# Reading a nanobody interface on an IrrE-like domain

The target is an IrrE N-terminal-like domain-containing protein from Clostridia, possibly just one domain of it. Its site combines helical surfaces with beta strands, offering a mix of hydrophobic and charged side chains.

Target sequence: MNKLFDIYADLHEAGVRMFDCEVGFAKAVTVELDDQFAVFIDPSQLSDSAEEACVVAHEAGHIMTGATHRVDSPLDLITRHERRAERWAIERLLPFDELCCALRAGIREPWELAEHFNLPPEFVVRALHFYQETRGFLCSQTEARNVLAFFGHVDI

Starting nanobody: EVQLVESGGGTVQPGGSLRLSCEVSGTDFSLSQYGWDRQAPGKQRELVATIMPKDRTLYADSVKGRFAISRDKDKNTVYLEMNNLKPEDTAVYYCDVTYFPTEEGKFDISWGQGTQVTVSS

Folding the sequences together gives this model.
Amino acid sequence: MNKLFDIYADLHEAGVRMFDCEVGFAKAVTVELDDQFAVFIDPSQLSDSAEEACVVAHEAGHIMTGATHRVDSPLDLITRHERRAERWAIERLLPFDELCCALRAGIREPWELAEHFNLPPEFVVRALHFYQETRGFLCSQTEARNVLAFFGHVDI
Amino acid sequence: EVQLVESGGGTVQPGGSLRLSCEVSGTDFSLSQYGWDRQAPGKQRELVATIMPKDRTLYADSVKGRFAISRDKDKNTVYLEMNNLKPEDTAVYYCDVTYFPTEEGKFDISWGQGTQVTVSS
């Protein structure tokens, strides 16, 4: 359940340098210098480890998928890169099989899932919508029934 | 030139304790961040603990509650307190440092030579 450390370890293994500093304009930013990546994290803008996990996983998503862009990149490229980074973060922080296992164990409410995974509730909701759109009825019929019931509650 | 000298390894029985030390020179001790990695025989090196400039710490689940990373500015030394040691903790432990870019603008990381920790019954 220590998803934050797991993301830090992923970046460390990839040779990415992590720094705490007062960024100001963003909660975190990724830069590329001399074919090395660095992530600057602003702890003063982060409320807890759940939020930090999401922020850091998003930056990791840019690095791991190669979806990096320059400050002056076209807006549509920036949007596509942000979507790729978000997908990577969702699949890393809340893998579909772990979600299905939690649902089968009776962890059904968004707040229960958020506590179980140590993730912000709004991130959990985005992940559930992502899986509904991309997976539909991908689980067993029992799992699909549980997931669809859960999505019905969240959508309402 | 950044130098890291690890010490404090050894052989202990399961449930035992060790304190690893890493003396650091050649960088601004207070502004750098530090970690401990370990590599068991036949395994990949893995990060187990890290400490950031304001003593913000992170731990792998496998060691959380048993290991504690700390530092002493007066001695320019980073520590890893290891308690309730288990056979799976057997590995070479490496101190690492990541420091702010030099005038050349490069981010850099350095490792020490490592210290052996063996937990055997």
């Amino acid at each position: 359940m220590n998803k934050l450390f797991d993301i830090y370890a992923d970046l460390h293994e990839a040779g990415v340098r992590m720094f705490d500093c007062e960024v100001g304009f963003a909660k975190a930013v990724t830069v590329e210098l001399d074919d090395q990546f660095a992530v600057f994290i602003d702890p003063s803008q982060l409320s807890d480890s759940a939020e930090e996990a999401c922020v850091v996983a998003h930056e990791a998503g840019h690095i791991m998928t190669g979806a990096t862009h320059r400050v002056d990149s076209p807006l549509d490229l920036i949007t596509r890169h942000e979507r790729r980074a978000e997908r990577w973060a969702i699949e890393r922080l809340l893998p579909f099989d772990e979600l299905c296992c939690a649902l089968r164990a009776g962890i059904r409410e968004p707040w229960e899932l958020a506590e179980h995974f140590n993730l912000p509730p709004e991130f959990v909701v985005r992940a559930l919508h992502f899986y509904q759109e991309t997976r539909g009825f991908l689980c067993s019929q029992t799992e699909a029934r549980n997931v669809l019931a859960f999505f019905g509650h969240v959508d309402i | 030139e950044v130098q890291l000298v690890e010490s404090g390894g050894g052989t202990v029985q399961p449930g035992g304790s060790l304190r690893l030390s890493c003396e650091v020179s050649g960088t601004d001790f207070s502004l750098s961040q530090y970690g401990w990695d370990r590599q068991a025989p036949g395994k990949q090196r893995e990060l187990v603990a890290t400490i950031m400039p304001k003593d913000r710490t992170l731990y792998a689940d496998s060691v959380k509650g048993r290991f504690a990373i700390s530092r002493d500015k007066d001695k320019n030394t980073v520590y890893l307190e290891m308690n309730n040691l288990k056979p799976e903790d057997t590995a070479v432990y490496y101190c690492d440092v990541t420091y702010f870019p030099t005038e050349e603008g490069k981010f850099d990381i350095s490792w020490g030579q490592g210290t052996q920790v063996t937990v055997s019954s």

Nothing here is measured experimentally: structures and binding effects are all computational predictions. Residues are numbered sequentially along each chain, without an antibody numbering scheme. Substitutions are always in the binder, and each variant is built on and compared with the incumbent, the best design so far.

## CDR contacts with the helices and strands

Problem: Binder Phe100, in CDR3, rests against target Phe19. Is Phe100Leu predicted to bind more strongly than the incumbent?

Solution: No, about equally, so the incumbent stays. Leucine touches target Phe19 and Phe40, suggesting that an aromatic ring is dispensable here.

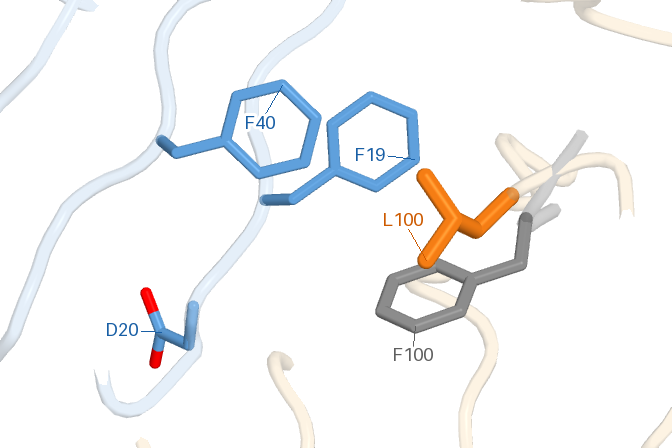
Phe100Leu near target Phe19 and Phe40, with the old side chain gray, the new one orange and target residues blue. Throughout, dashed lines are the polar contacts of just the one model drawn; the text goes by what most predictions agree on, which may be fewer bonds.

Problem: CDR2's Leu58 lies against target Leu4, Phe5 and Tyr8, while CDR3's Asp108 grazes target Arg17. Is predicted binding gained or reduced with Leu58Tyr plus Asp108Gly?

Solution: Greatly reduced, and no reliable pose emerges. Tyrosine may crowd the helix, or glycine may loosen CDR3 while removing a useful charge.

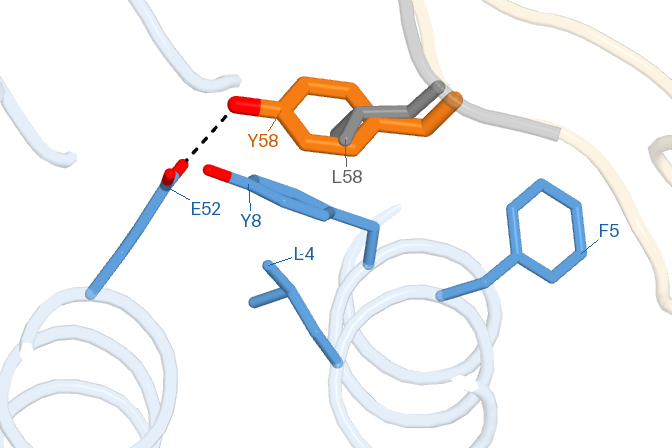
Leu58Tyr beside target Leu4, Phe5 and Tyr8.

Problem: The backbone of CDR2's Tyr59 hydrogen-bonds to target Asn2. Is it true that Tyr59Phe would leave predicted binding unaffected?

Solution: Yes, essentially, and the incumbent stays. The bond survives, presumably because it never involves the hydroxyl.

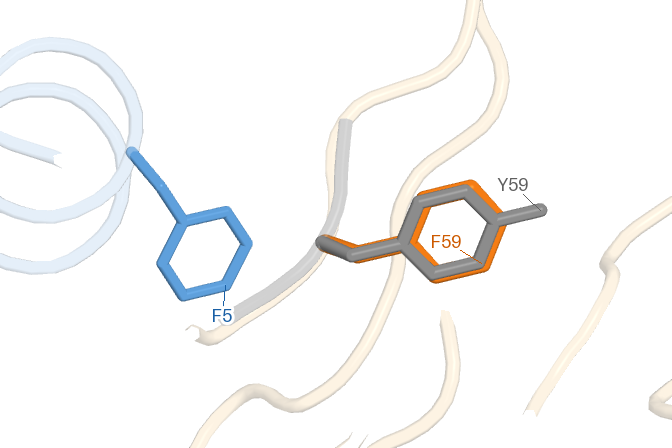
Tyr59Phe near target Phe5.

Problem: CDR2's Arg56 forms salt bridges with target Asp20 and Glu52, hydrogen-bonds to Tyr8 and touches Pro43. Tyr59 makes its backbone bond to target Asn2. Is Arg56Tyr with Tyr59Leu expected to increase affinity?

Solution: No; a large decrease is expected, with no dependable pose. Losing the charge between two acids is a plausible cause, though Leu59 may contribute.

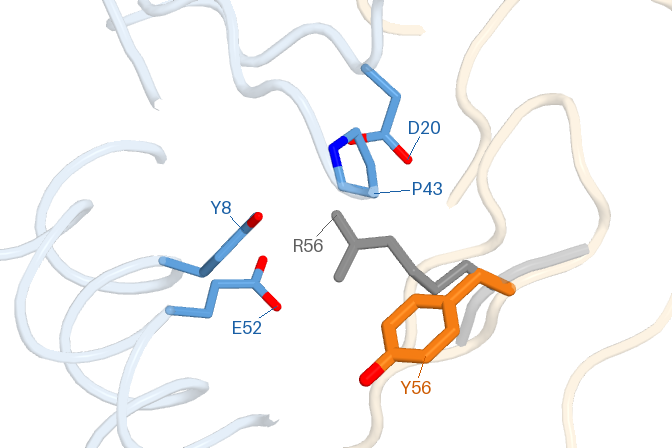
Arg56Tyr, laid onto the earlier pose, with target Tyr8, Asp20, Pro43 and Glu52.

Problem: CDR1's Gln33 hydrogen-bonds to the target's Met18 backbone, and Arg56 bridges the two acids. Should I expect Gln33Tyr with Arg56Gly to leave binding intact, or change it?

Solution: The prediction changes it, much for the worse, and the pose is uncertain. Glycine cannot form salt bridges, and tyrosine may be too bulky beside the strand.

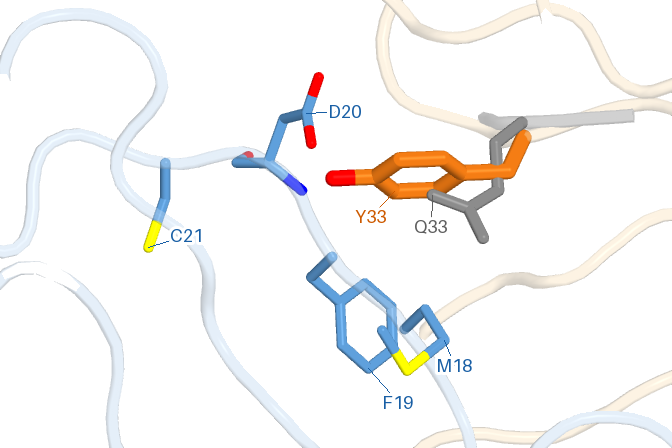
Gln33Tyr, laid onto the earlier pose, near target Met18, Phe19 and Asp20.

## CDR3, CDR1 and the strand surface

Problem: CDR3's Lys106 has no consistent target contact. With Lys106Gln, is modelled binding tightened or loosened?

Solution: Tightened, by the look of it, and this variant becomes the incumbent. Gln106 only brushes the target from Leu33 to Gln36. Elsewhere, binder Gln33 reaches target Phe19, Met52 reaches Met18, and Thr98 hydrogen-bonds to Arg17. The benefit may be indirect, through how the loops settle.

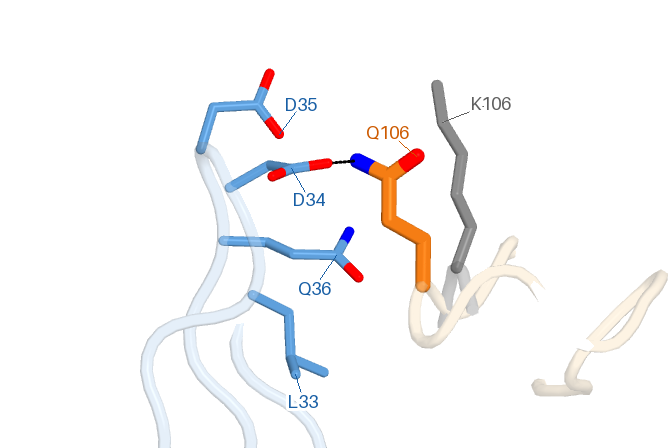
Lys106Gln beside target Leu33, Asp34, Asp35 and Gln36.

Problem: CDR3's Thr98 bonds to target Arg17 and touches Phe19. Phe107 nestles among target Arg17, Phe19, Leu33, Gln36, Phe37 and Ala38, with a backbone bond to Gln36. Is Thr98Gln with Phe107Gln a stronger predicted binder than the incumbent?

Solution: No, weaker. Gln98 bonds to target His12 and still touches Arg17, but Gln107 finds no stable partner. A polar amide probably suits this largely hydrophobic patch poorly, though both substitutions could matter.

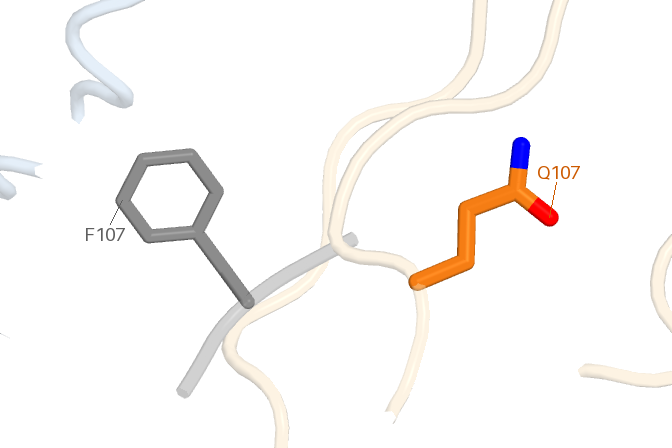
Phe107Gln, with the old binder laid onto the new pose and no target residue close enough to draw.

Problem: Gln33 contacts the target's Met18 backbone and Phe19, and Phe107 covers the strand patch. Is predicted binding gained or reduced with Gln33Thr plus Phe107Ile?

Solution: Reduced. Thr33 keeps the Met18 bond but loses Phe19, while Ile107 loses target Gln36 and Phe37. Either smaller side chain could be responsible.

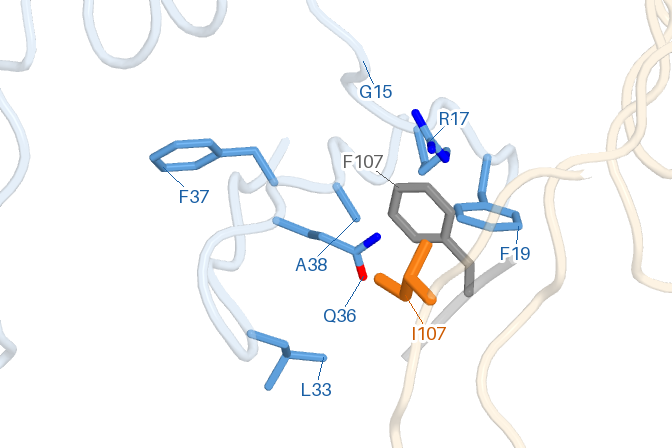
Phe107Ile among target Arg17, Phe19, Leu33 and Ala38.

Problem: Is it true that Gln33Thr alone, at that contact with target Met18 and Phe19, would leave predicted binding unaffected?

Solution: Yes, essentially, so it is not adopted. The Met18 bond persists, and binder Met52 and Pro53 pick up target Phe19, perhaps offsetting contacts lost in CDR3.

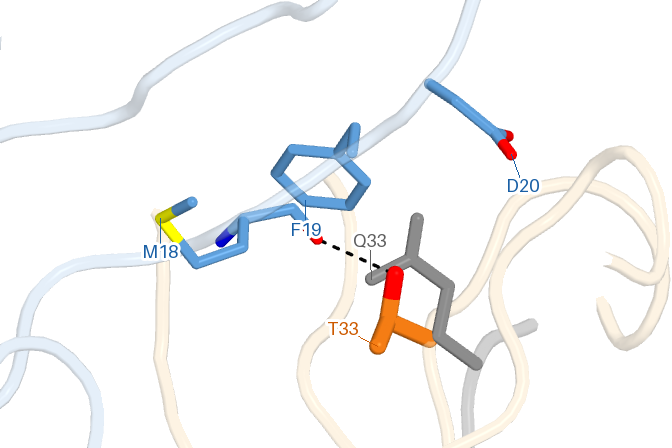
Gln33Thr beside target Met18, Phe19 and Asp20.

Problem: Phe107 spans the patch from target Arg17 to Ala38. Is Phe107Ile alone expected to increase affinity?

Solution: No; a large decrease is expected. Isoleucine keeps target Arg17, Phe19, Ala38 and the Gln36 backbone bond, but misses Leu33 and Phe37. It probably lacks the ring's breadth. The contacts do not explain why it fares worse alone than with Thr33.

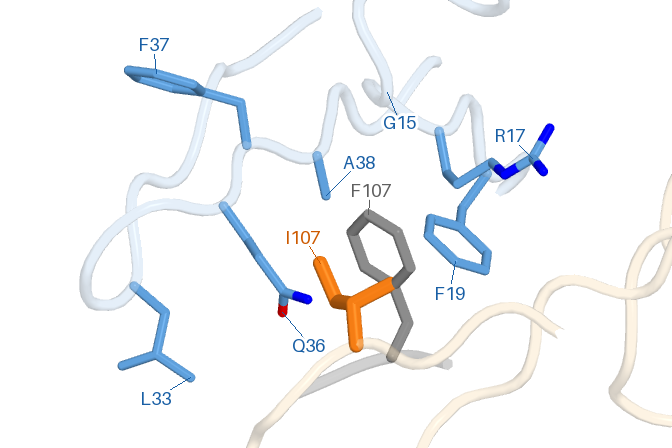
Phe107Ile against target Arg17, Phe19 and Ala38, with Leu33 and Phe37 nearby.

Problem: CDR1's Ser32 has no lasting target contact, while Phe107 occupies the strand patch. Should I expect Ser32Arg with Phe107Ile to leave binding intact, or change it?

Solution: Expect a change, much for the worse, with no trustworthy pose. Ile107 alone could account for the drop, so this says little about Arg32.

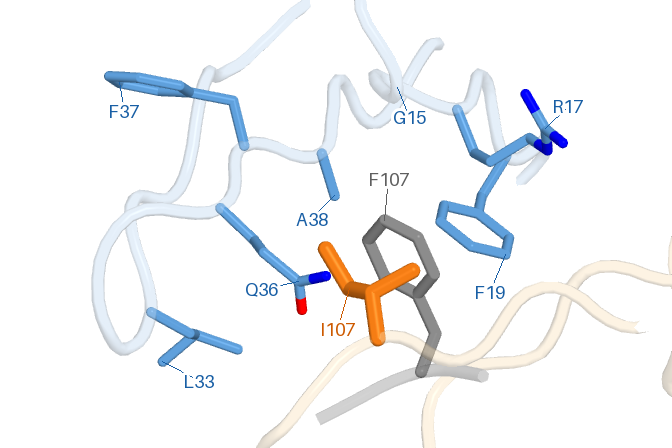
Phe107Ile with target Arg17, Phe19, Leu33 and Ala38.

## The loops around target Phe19 and Asp20

Problem: Gln33 meets target Met18 and Phe19, and CDR2's Met52 lies against target Tyr8, Met18 and Asp20. With Gln33Thr plus Met52Leu, is modelled binding tightened or loosened?

Solution: Tightened, apparently, and both enter the incumbent. Thr33 holds the Met18 bond, and Leu52 adds target Phe19 to methionine's contacts. Binder Pro53 and Lys54 engage target Phe19 and Asp20 respectively, although some hydrogen bonds elsewhere disappear. Since Gln33Thr alone is neutral, leucine's branched shape probably helps, perhaps only alongside threonine.

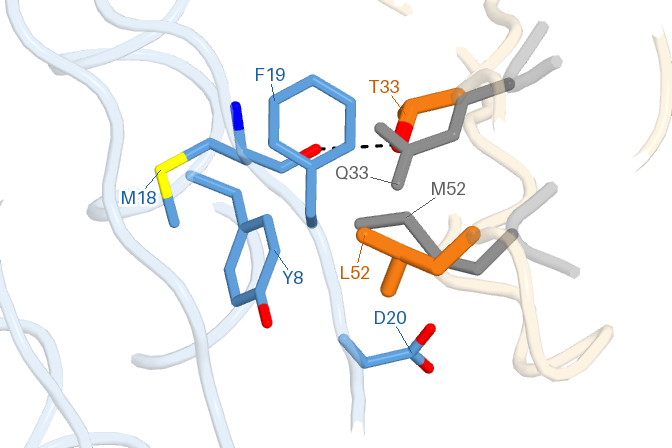
Met52Leu and Gln33Thr with target Tyr8, Met18, Phe19 and Asp20.

Problem: Ser32 lacks a regular partner. CDR2's Lys54 bonds through its backbone to target Asp20 and touches Cys21 and Pro43. Thr98 contacts target Arg17 and Phe19, and Phe100 contacts Phe19 and Phe40. Is the Ser32Arg, Lys54Ser, Thr98Asn, Phe100Leu variant a stronger predicted binder?

Solution: Yes, stronger, and all four carry forward. Ser54 keeps the backbone bond and adds a side-chain bond to target Asp20. Arg32 skims target Phe19, Asn98 retains Arg17, and Leu100 retains Phe40. Serine's hydroxyl may help, but no substitution can be credited individually.

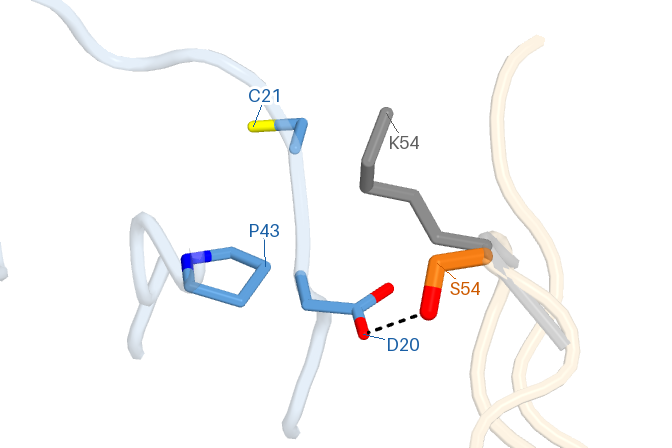
Lys54Ser near target Asp20, Cys21 and Pro43.

Problem: Pro53 touches target Phe19, Leu58 meets target Leu4, Phe5 and Tyr8, and CDR3's Asn98 and Ile109 contact target Arg17. Is predicted binding gained or reduced with Pro53His, Leu58Tyr, Asn98Tyr and Ile109Trp?

Solution: Sharply reduced. His53 bonds to target Asp20, Tyr98 adds Phe19 and Trp109 adds Gln36. However, Tyr58 retains only target Tyr8, and binder Tyr59 and Asp61 lose their bonds to Asn2. The combined bulk may pull the binder away from the N-terminal helix.

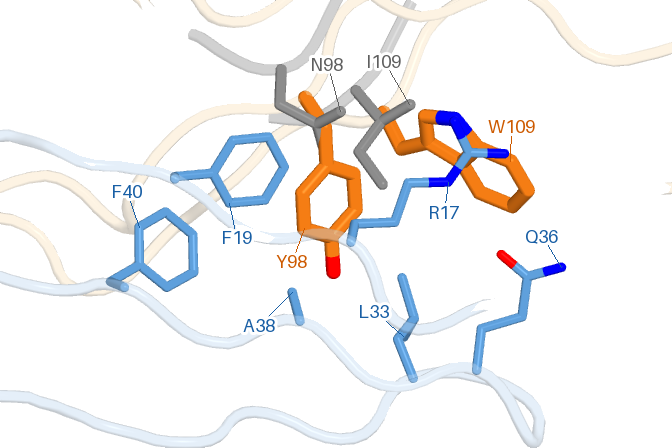
Asn98Tyr and Ile109Trp near target Arg17, Phe19 and Gln36, with the old binder laid onto the new pose.

Problem: Phe107 now contacts target Arg17, Val31, Leu33, Gln36, Phe37 and Ala38. Is it true that Phe107Ile would leave predicted binding unaffected here?

Solution: No, it would drop. Ile107 makes only a backbone bond to target Arg17, and binder Leu31 loses target Phe19 and Phe40. Again, the ring seems to supply coverage that isoleucine cannot.

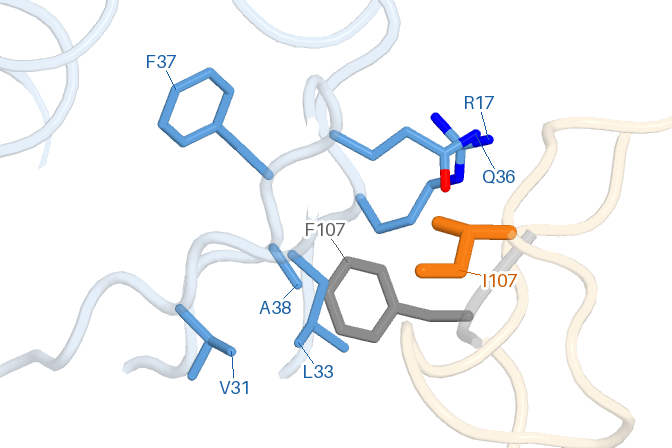
Phe107Ile with target Arg17, Val31, Leu33 and Ala38.

Problem: Leu52 contacts target Tyr8 and Asp20, and Pro53 touches Phe19. In CDR3, Tyr99 grazes target Phe19 and Gln106 grazes Leu33 and Asp34. Are Leu52Gln, Pro53Ser, Tyr99Gly and Gln106Arg together expected to increase affinity?

Solution: No; a large decrease is expected. Arg106 gains target Gln36, but Gln52 loses Tyr8, while Ser53 and Gly99 leave Phe19. Binder Leu31 also loses both target phenylalanines. Less hydrophobic contact and floppier loops are plausible causes.

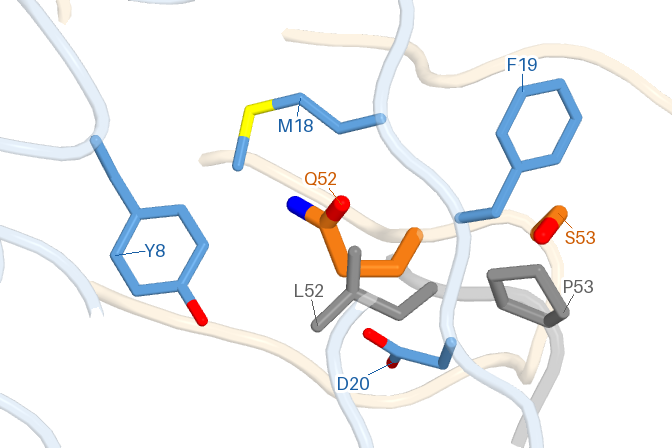
Leu52Gln and Pro53Ser near target Tyr8, Phe19 and Asp20.

## The whole interface

The best design carries Ser32Arg, Gln33Thr, Met52Leu, Lys54Ser, Thr98Asn, Phe100Leu and Lys106Gln. It is predicted to bind far better than the starting nanobody, with a confidently modelled interface.

Final sequence: EVQLVESGGGTVQPGGSLRLSCEVSGTDFSLRTYGWDRQAPGKQRELVATILPSDRTLYADSVKGRFAISRDKDKNTVYLEMNNLKPEDTAVYYCDVNYLPTEEGQFDISWGQGTQVTVSS

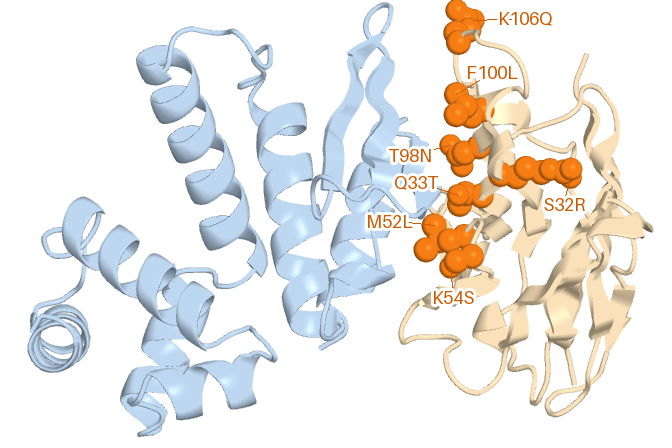
The final complex, with the target pale blue, the binder pale orange and side chains that differ from the start as orange spheres.

On the target's strands, the predictions favor a broad aromatic ring at binder position 107, with hydrophobic Leu31, Pro53 and Leu100 around target Phe19 and Phe40. Position 33 accepts glutamine or threonine for bonding to the target's Met18 backbone, and neutral glutamine is preferred to lysine at 106. Binder Asp108 pairs with target Arg17.

Along the N-terminal helix, the favored design places leucines at 47, 52 and 58, with binder Asp37 bonding to target His12 and Asp61 to Asn2. The target's acidic patch is met by Ser54 at Asp20 and positively charged Arg56 between Asp20 and Glu52.

The clearest thing to avoid is isoleucine at 107. Replacing Arg56, putting tyrosine at 58, and making 52 and 53 polar together also accompany large predicted losses, although each appears only alongside other substitutions.